A nanobody against an HTH cro/C1-type protein

The nanobody covers a patch of helices and adjoining loops on its target, an HTH cro/C1-type domain-containing protein from Eubacteriales. Aromatic and aliphatic side chains share this surface with a few charged ones.

Target sequence: MLFKALRVRMVEKEILQAEVARRAGMAESTLSSRMQGRQPFTAWQIESIADVLQIPPEEWHHYFFDRAPGNKKAG

Starting nanobody: QVQLQESGGGLVQPGGSLRLSCSASGSISGSFFIGWYRQALGKQRELVANIYSGGSTYYIDSVKGRFTISRDNAKNMVYLQMNSLKPEDTAVYFCNAYIESAGGDGDLENYWGQGTQVTVSS

The two are predicted to dock like this:
């Protein structure tokens, strides 16, 4: 499952993916495409999602870059 | 298209130091995330250290105080200074970067180097 930590964070914060997308300023289909690895995140998308989910910069690596770079698992 | 190439690995005794370099064939000034990962034999690849576009750095607990990540945008170089090396630091080390695409859509493109072996053994 791509972006497992991010999905768990949404559950912990009790915010549905559609609401995360809305608050981060993107369509839910846009967020879904990135979460499924069909398209890479942009920097502003990462920053916006992290703001909604209250993820500080020192933790971004865990949610966006560790084990889930785009379309494949980290090695 | 950016190509990354690591260098500076080798065999060192415990307590020793190595400086890894990652040379990029193109500009890294548009990078959002640059990281060093390592993979020990039979284990999954793990993040060791990273630096963000704003300059903030991050390290996993096992290397804090011993490893330092840095970058030189003018030279398209990324470094990992490794001090006080331990046998558990033995691994292949990989340079990784997420760089904004040149097409202007802002998508972060992911690049990996081929790896450099670090062996810490008495």

The structures are computed, not measured, and so is each outcome, which compares how two modelled interfaces score. Numbering runs sequentially along each chain, without an antibody scheme. Every round makes swaps in the best nanobody so far, called the template.

1. What follows from F to I at position 33 in CDR1, with N to S at position 110 in CDR3? Result: The variant underperforms badly in silico and is discarded. F33 lies against target F65, while N110 has no steady partner. Losing the ring may matter, but the variant has no reliable pose, and neither swap is isolated.

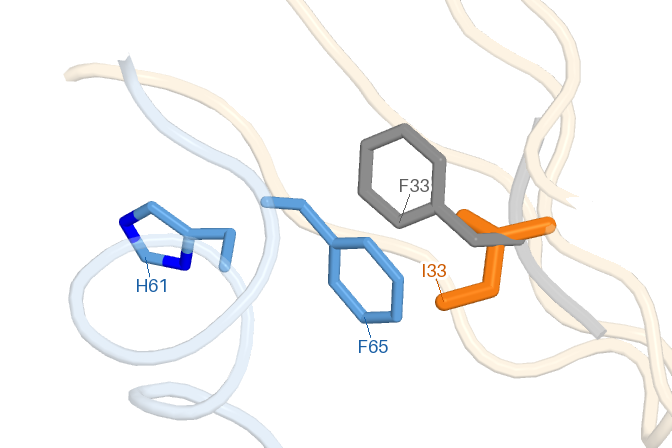
F to I at position 33 near target H61 and F65, overlaid on the template's pose, with the old side chain gray, the new one orange and target residues blue. Here and below, any dashes link polar atoms that lie close in one sampled model; only those that persist from model to model count as bonds in the text.

2. How does L to M at position 108 in CDR3 fare? Result: The modelled interface deteriorates sharply, so leucine stays. L108 rests on target T42 and A43 and makes a backbone hydrogen bond with target F41. Methionine yields no dependable pose, suggesting that leucine's branched shape matters as well as its hydrophobicity.

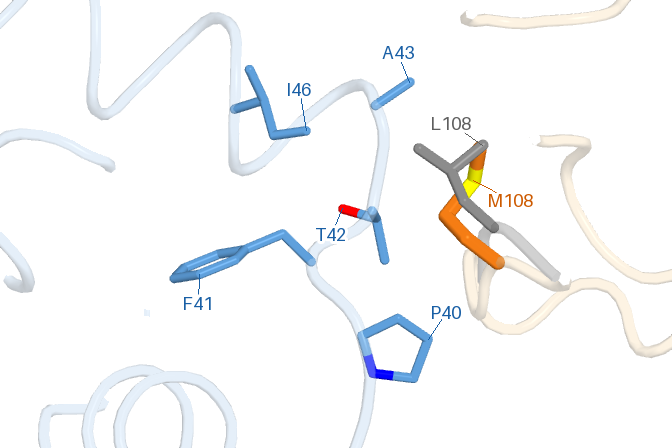
L to M at position 108, near target F41, T42 and A43.

3. What about F to Y at position 33, with D to S at position 105 in CDR3? Result: The pair outperforms in silico and enters the template. Tyrosine keeps the ring contact with target F65, and serine, like aspartate, only grazes target T42. These unchanged contacts do not explain the gain, which could come from either the ring's new hydroxyl or the lost charge.

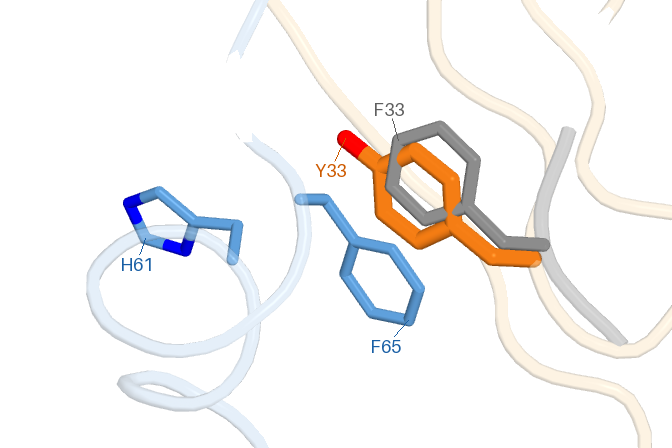
F to Y at position 33, near target H61 and F65.

4. What is the effect of D to E at position 107 in CDR3? Result: The predicted effect is about neutral, and the template stands. Both acids form a salt bridge with target R34 and lie against target P40, so the extra length seems to add nothing.

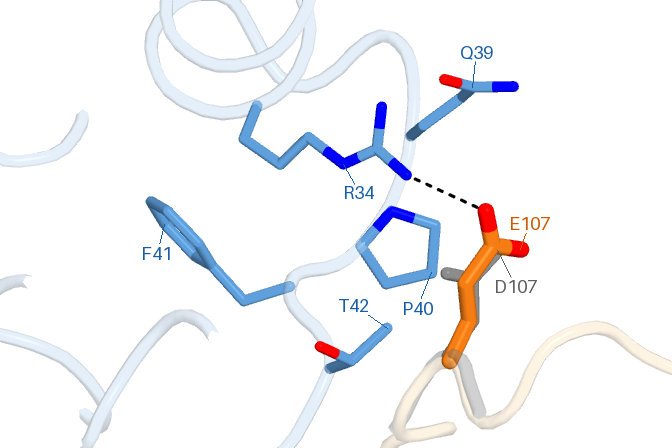
D to E at position 107, near target R34 and P40.

5. How does Y to V at position 52 in CDR2 compare? Result: The variant is expected to be a stronger binder and becomes the template. Tyrosine touches target W60 and F65 and hydrogen-bonds to the backbone of target H61, whereas valine keeps only W60. The lost contacts cannot explain a gain, but a compact side chain may let the surfaces settle together more easily.

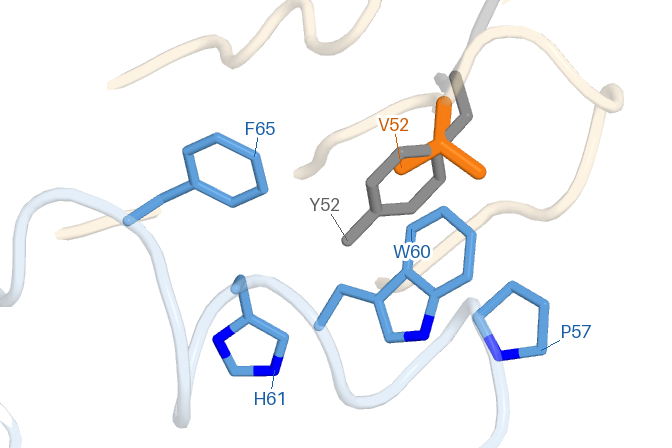
Y to V at position 52, near target P57, W60, H61 and F65.

6. What comes of N to T at position 50 in CDR2, with E to I at position 100 in CDR3? Result: The modelled interface improves, and both swaps are kept. Position 50 brushes target H61 before and after. E100 hardly reaches target A43, but I100 packs against both A43 and W44, plausibly a better match for those nonpolar residues, though neither swap is tested alone. The pose also shifts: binder V52 gains target P57, and binder G106 forms a backbone hydrogen bond with target A43. Binder D107 leaves target P40, and binder L108 loses its bond to target F41.

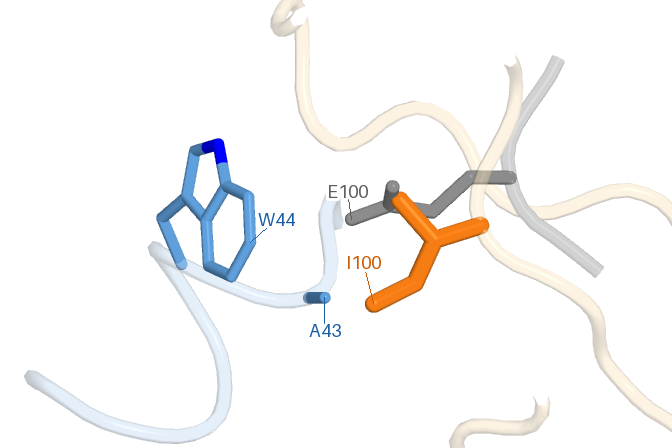
E to I at position 100, near target A43 and W44.

7. How does Y to L at position 98 in CDR3 turn out? Result: It is inferior by the score, so tyrosine remains. Leucine retains the contact with target F65 and adds target P69, which binder N110 also reaches, while binder S56 loses target P57. The added contacts apparently cannot replace an aromatic ring against F65.

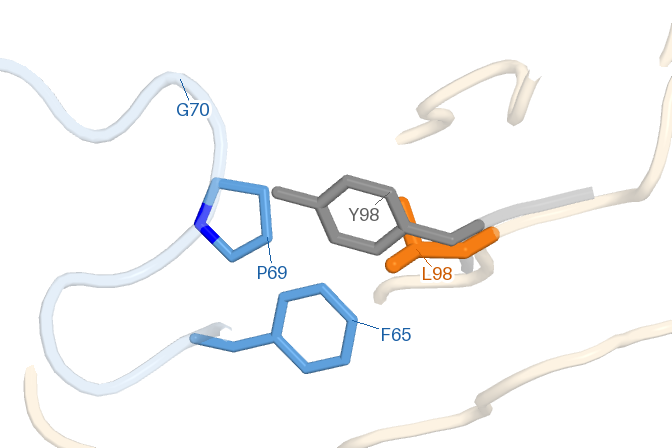
Y to L at position 98, near target F65 and P69.

8. What happens with S to K at position 56 in CDR2 and Y to N at position 98? Result: The predicted effect is strongly negative, and both are dropped. S56 contacts target P57 and E58, but lysine keeps only P57, despite a charge that might suit the glutamate. N98 still meets target F65, now joined by binder L108. A small polar amide is probably a poor substitute for the ring, although lysine may share the blame.

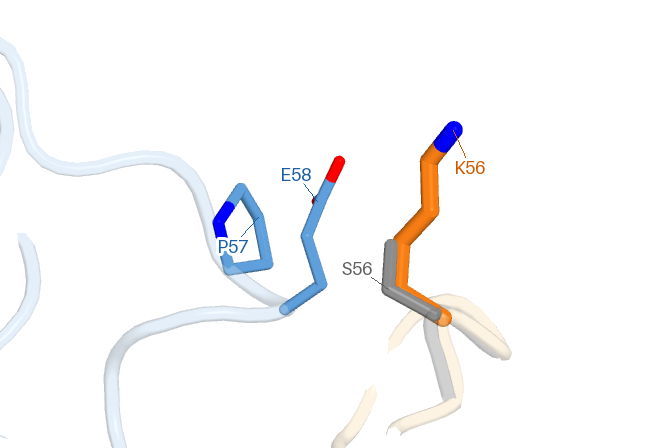
S to K at position 56, near target P57 and E58.

9. What do F to K at position 32 and Y to F at position 33, both in CDR1, do? Result: The variant is expected to be a much weaker binder and is set aside. F32 nestles among target A43, I46, E47, W60 and F65, and Y33 lies on target H61 and F65. No credible pose emerges after the swaps. A charge in F32's largely hydrophobic site is a likely cause, but is not isolated.

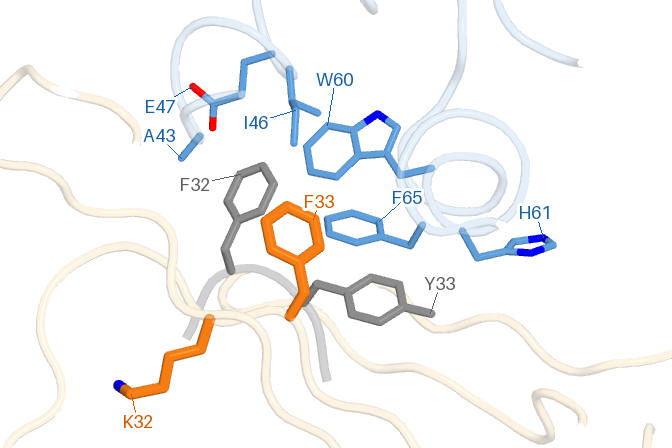
F to K at position 32 and Y to F at position 33, overlaid on the template's pose near target A43, I46, E47, W60, H61 and F65.

10. How do V to L at position 52 and L to H at position 108 perform? Result: They underperform severely in silico, leaving the template unchanged. V52 sits on target P57 and W60, and L108 on target T42 and A43. The variant cannot be placed reliably. Extra bulk at 52 or a polar ring at 108 could each disturb a close fit.

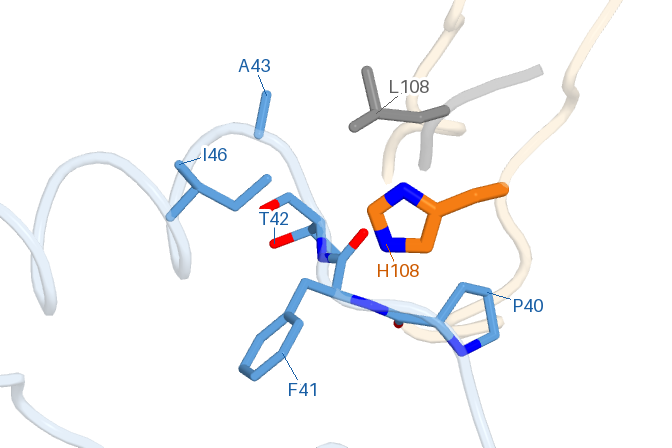
L to H at position 108, overlaid on the template's pose near target T42 and A43.

11. What about Y to T at position 58 in CDR2, with L to F at position 108? Result: The pair is far inferior by the score and is not kept. Binder Y58 leans on target H61, and L108 covers target T42 and A43. With no trustworthy pose, either the ring removed at 58 or the ring added at 108 could be responsible.

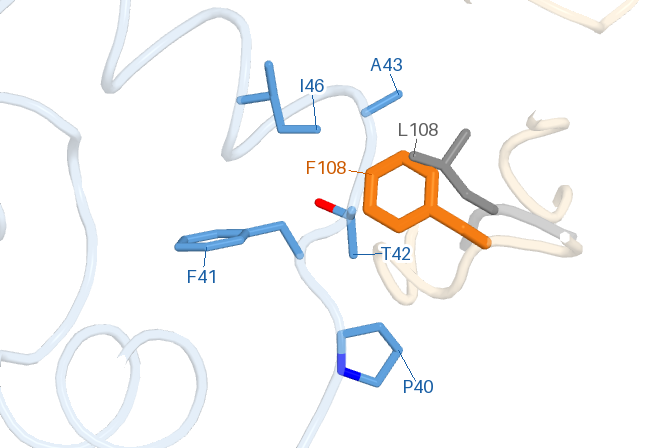
L to F at position 108, overlaid on the template's pose near target T42 and A43.

12. What follows from I to Y at position 100 and S to Y at position 105? Result: The modelled interface deteriorates, so the template holds. Y100 keeps target A43 but loses isoleucine's contact with target W44, and binder V52 loses target P57. Position 105 goes from skimming target T42 and W44 to skimming T42 alone. A poorer fit at 100 is plausible but unproven.

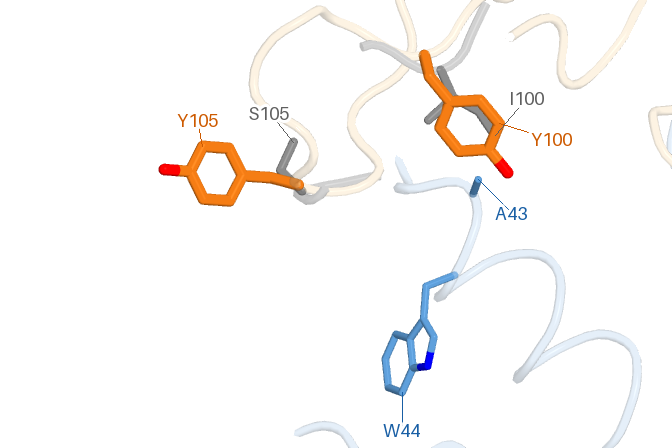
I to Y at position 100 and S to Y at position 105, near target A43 and W44.

13. How does Y to E at position 58 fare? Result: The predicted effect is markedly negative, and tyrosine stays. The packing against target H61 disappears, and the new glutamate merely grazes the target's own E58. Repulsion between the two acids may compound the loss of the ring.

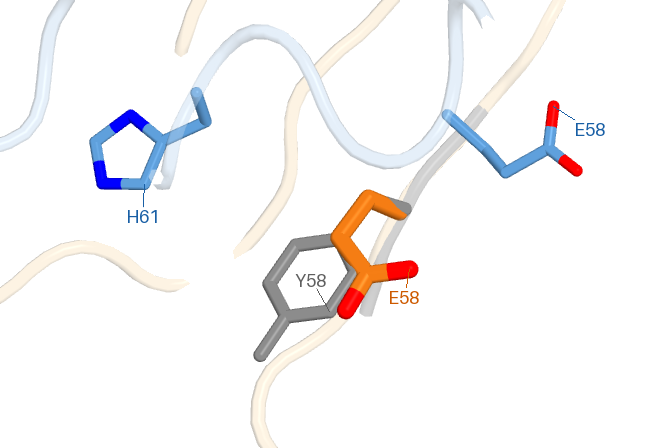
Y to E at binder position 58, near target E58 and H61.

14. What comes of Y to G at position 58, with G to A at position 106 in CDR3? Result: Much weaker binding is expected, and neither swap is retained. In the template, Y58 covers target H61 and G106 makes its backbone bond with target A43. The variant finds no convincing pose, perhaps because the ring is gone, the added methyl crowds the loop, or both.

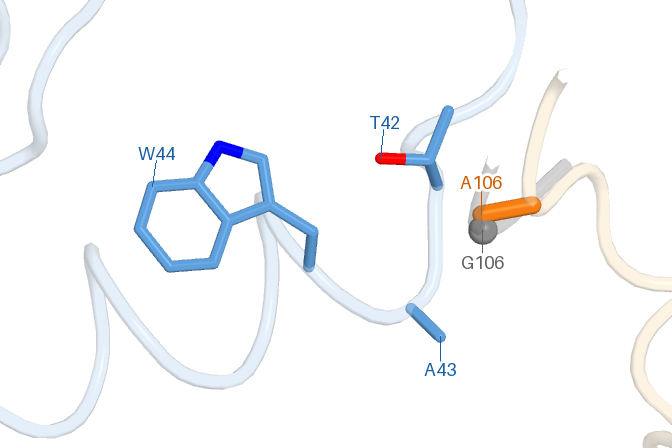
G to A at position 106, near target T42, A43 and W44.

15. What does G to E at position 106 do? Result: It underperforms heavily in silico, so glycine remains. The backbone bond with target A43 gives way to glancing contact with T42 and A43, and binder I100 loses target W44. Glycine's small size and flexibility probably let the loop approach this closely.

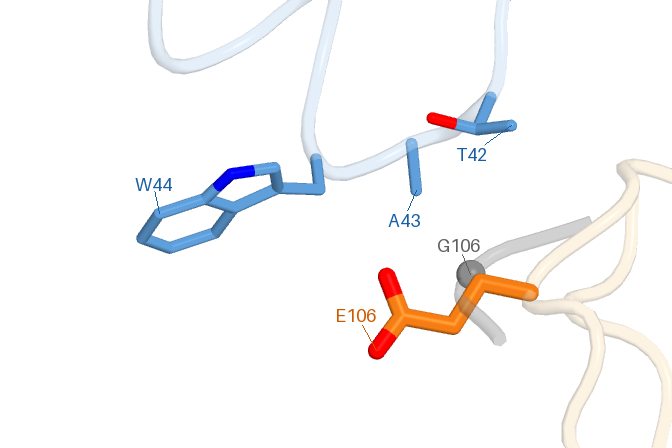
G to E at position 106, near target T42, A43 and W44.

16. How do S to Q at position 56 and S to F at position 105 compare? Result: The variant is about level by the score, and the template is unchanged. Glutamine preserves serine's contacts with target P57 and E58, while phenylalanine, like serine, only skims target T42 and W44. Both sites seem able to take these larger residues without profiting from them.

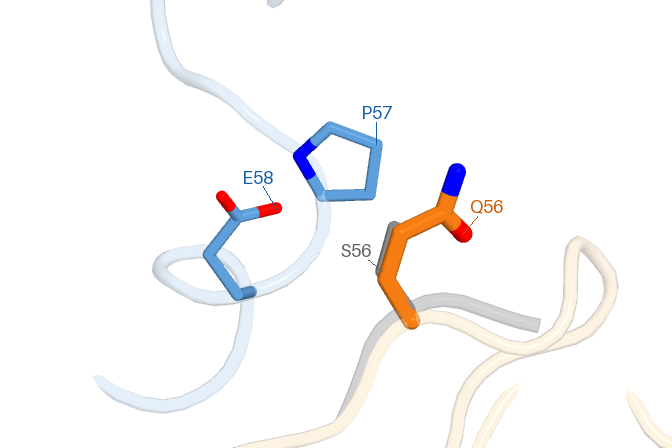
S to Q at position 56, near target P57 and E58.

17. What happens with S to F at position 56 and Y to R at position 98? Result: The modelled interface deteriorates greatly, and both are rejected. F56 keeps target P57 but loses target E58. R98 still touches target F65, and binder L108 now does too. The pattern resembles round 8, and again the two swaps cannot be separated.

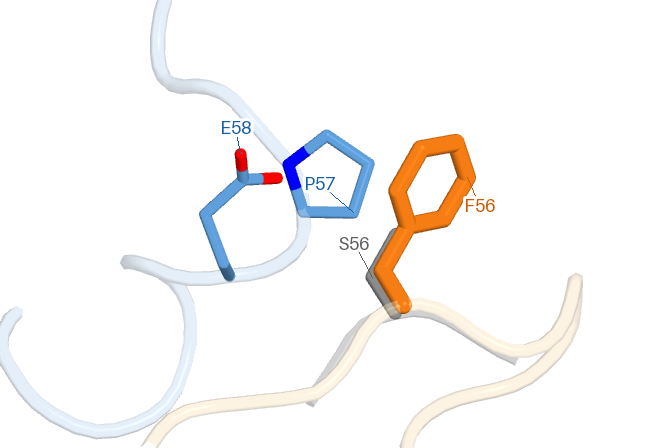
S to F at position 56, near target P57 and E58.

18. What is the effect of Y to A at position 58? Result: The variant is expected to be a weaker binder and is not carried forward. Alanine scarcely reaches target H61 and E58, and binder V52 loses target P57. The decline is smaller than with glutamate, suggesting that losing the ring costs something and an acid costs more.

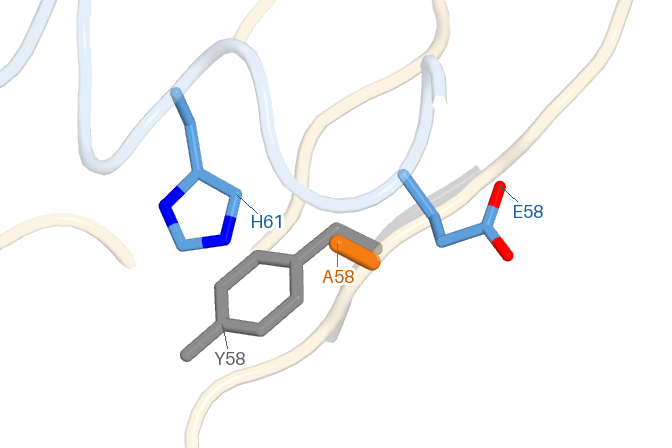
Y to A at binder position 58, near target E58 and H61.

19. How do Y to F at position 33 and D to T at position 107 turn out? Result: The predicted effect is strongly negative, so the template stays. F33 keeps tyrosine's contacts with target H61 and F65. In this pose D107 only brushes target T42, as does threonine. Binder L108 gains target F65, while binder V52 loses target P57. These small shifts do not explain so large a drop, and either the missing hydroxyl or the missing charge may matter.

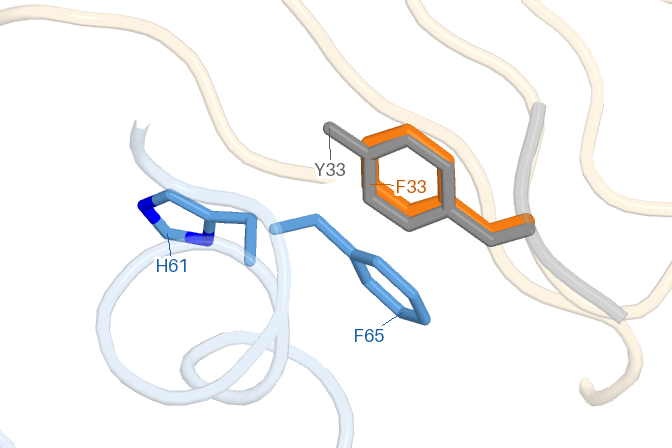
Y to F at position 33, near target H61 and F65.

The best design is the template from round 6, which carries Y33, T50, V52, I100 and S105. It far outperforms the starting nanobody in silico, and its interface is predicted with confidence.

Final nanobody: QVQLQESGGGLVQPGGSLRLSCSASGSISGSFYIGWYRQALGKQRELVATIVSGGSTYYIDSVKGRFTISRDNAKNMVYLQMNSLKPEDTAVYFCNAYIISAGGSGDLENYWGQGTQVTVSS

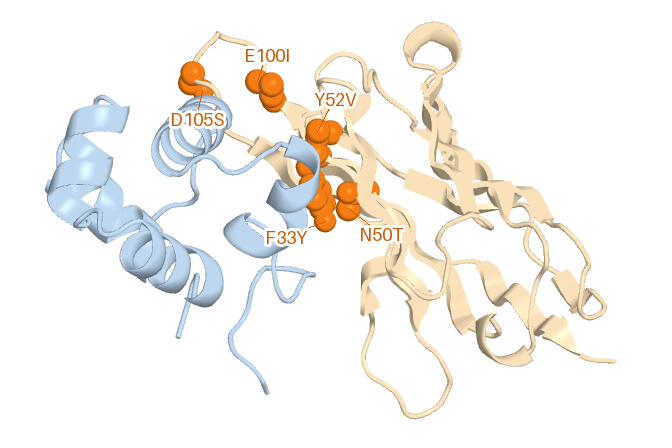
The whole final complex, with the target pale blue, the binder pale orange and side chains that differ from the start shown as orange spheres.

The predictions favor a binder that meets this target's rings with rings of its own: F32 in the hollow formed by target A43, I46, E47, W60 and F65, Y33 on target H61 and F65, Y58 on target H61, and Y98 on target F65. Around these they favor branched aliphatic residues, with V52 on target P57 and W60, I100 on target A43 and W44, and L108 on target T42 and A43. Glycine at binder position 106 appears to let the backbone bond to target A43. The evidence for binder positions 32, 33 and 100 comes only from paired swaps.

Binder positions 56 and 105 look more forgiving, accepting glutamine and phenylalanine together. The predictions argue against giving up the ring at binder position 58 or 98, placing glutamate at 58 or 106, returning to tyrosine at 52, or replacing L108, even with a residue as similar as methionine.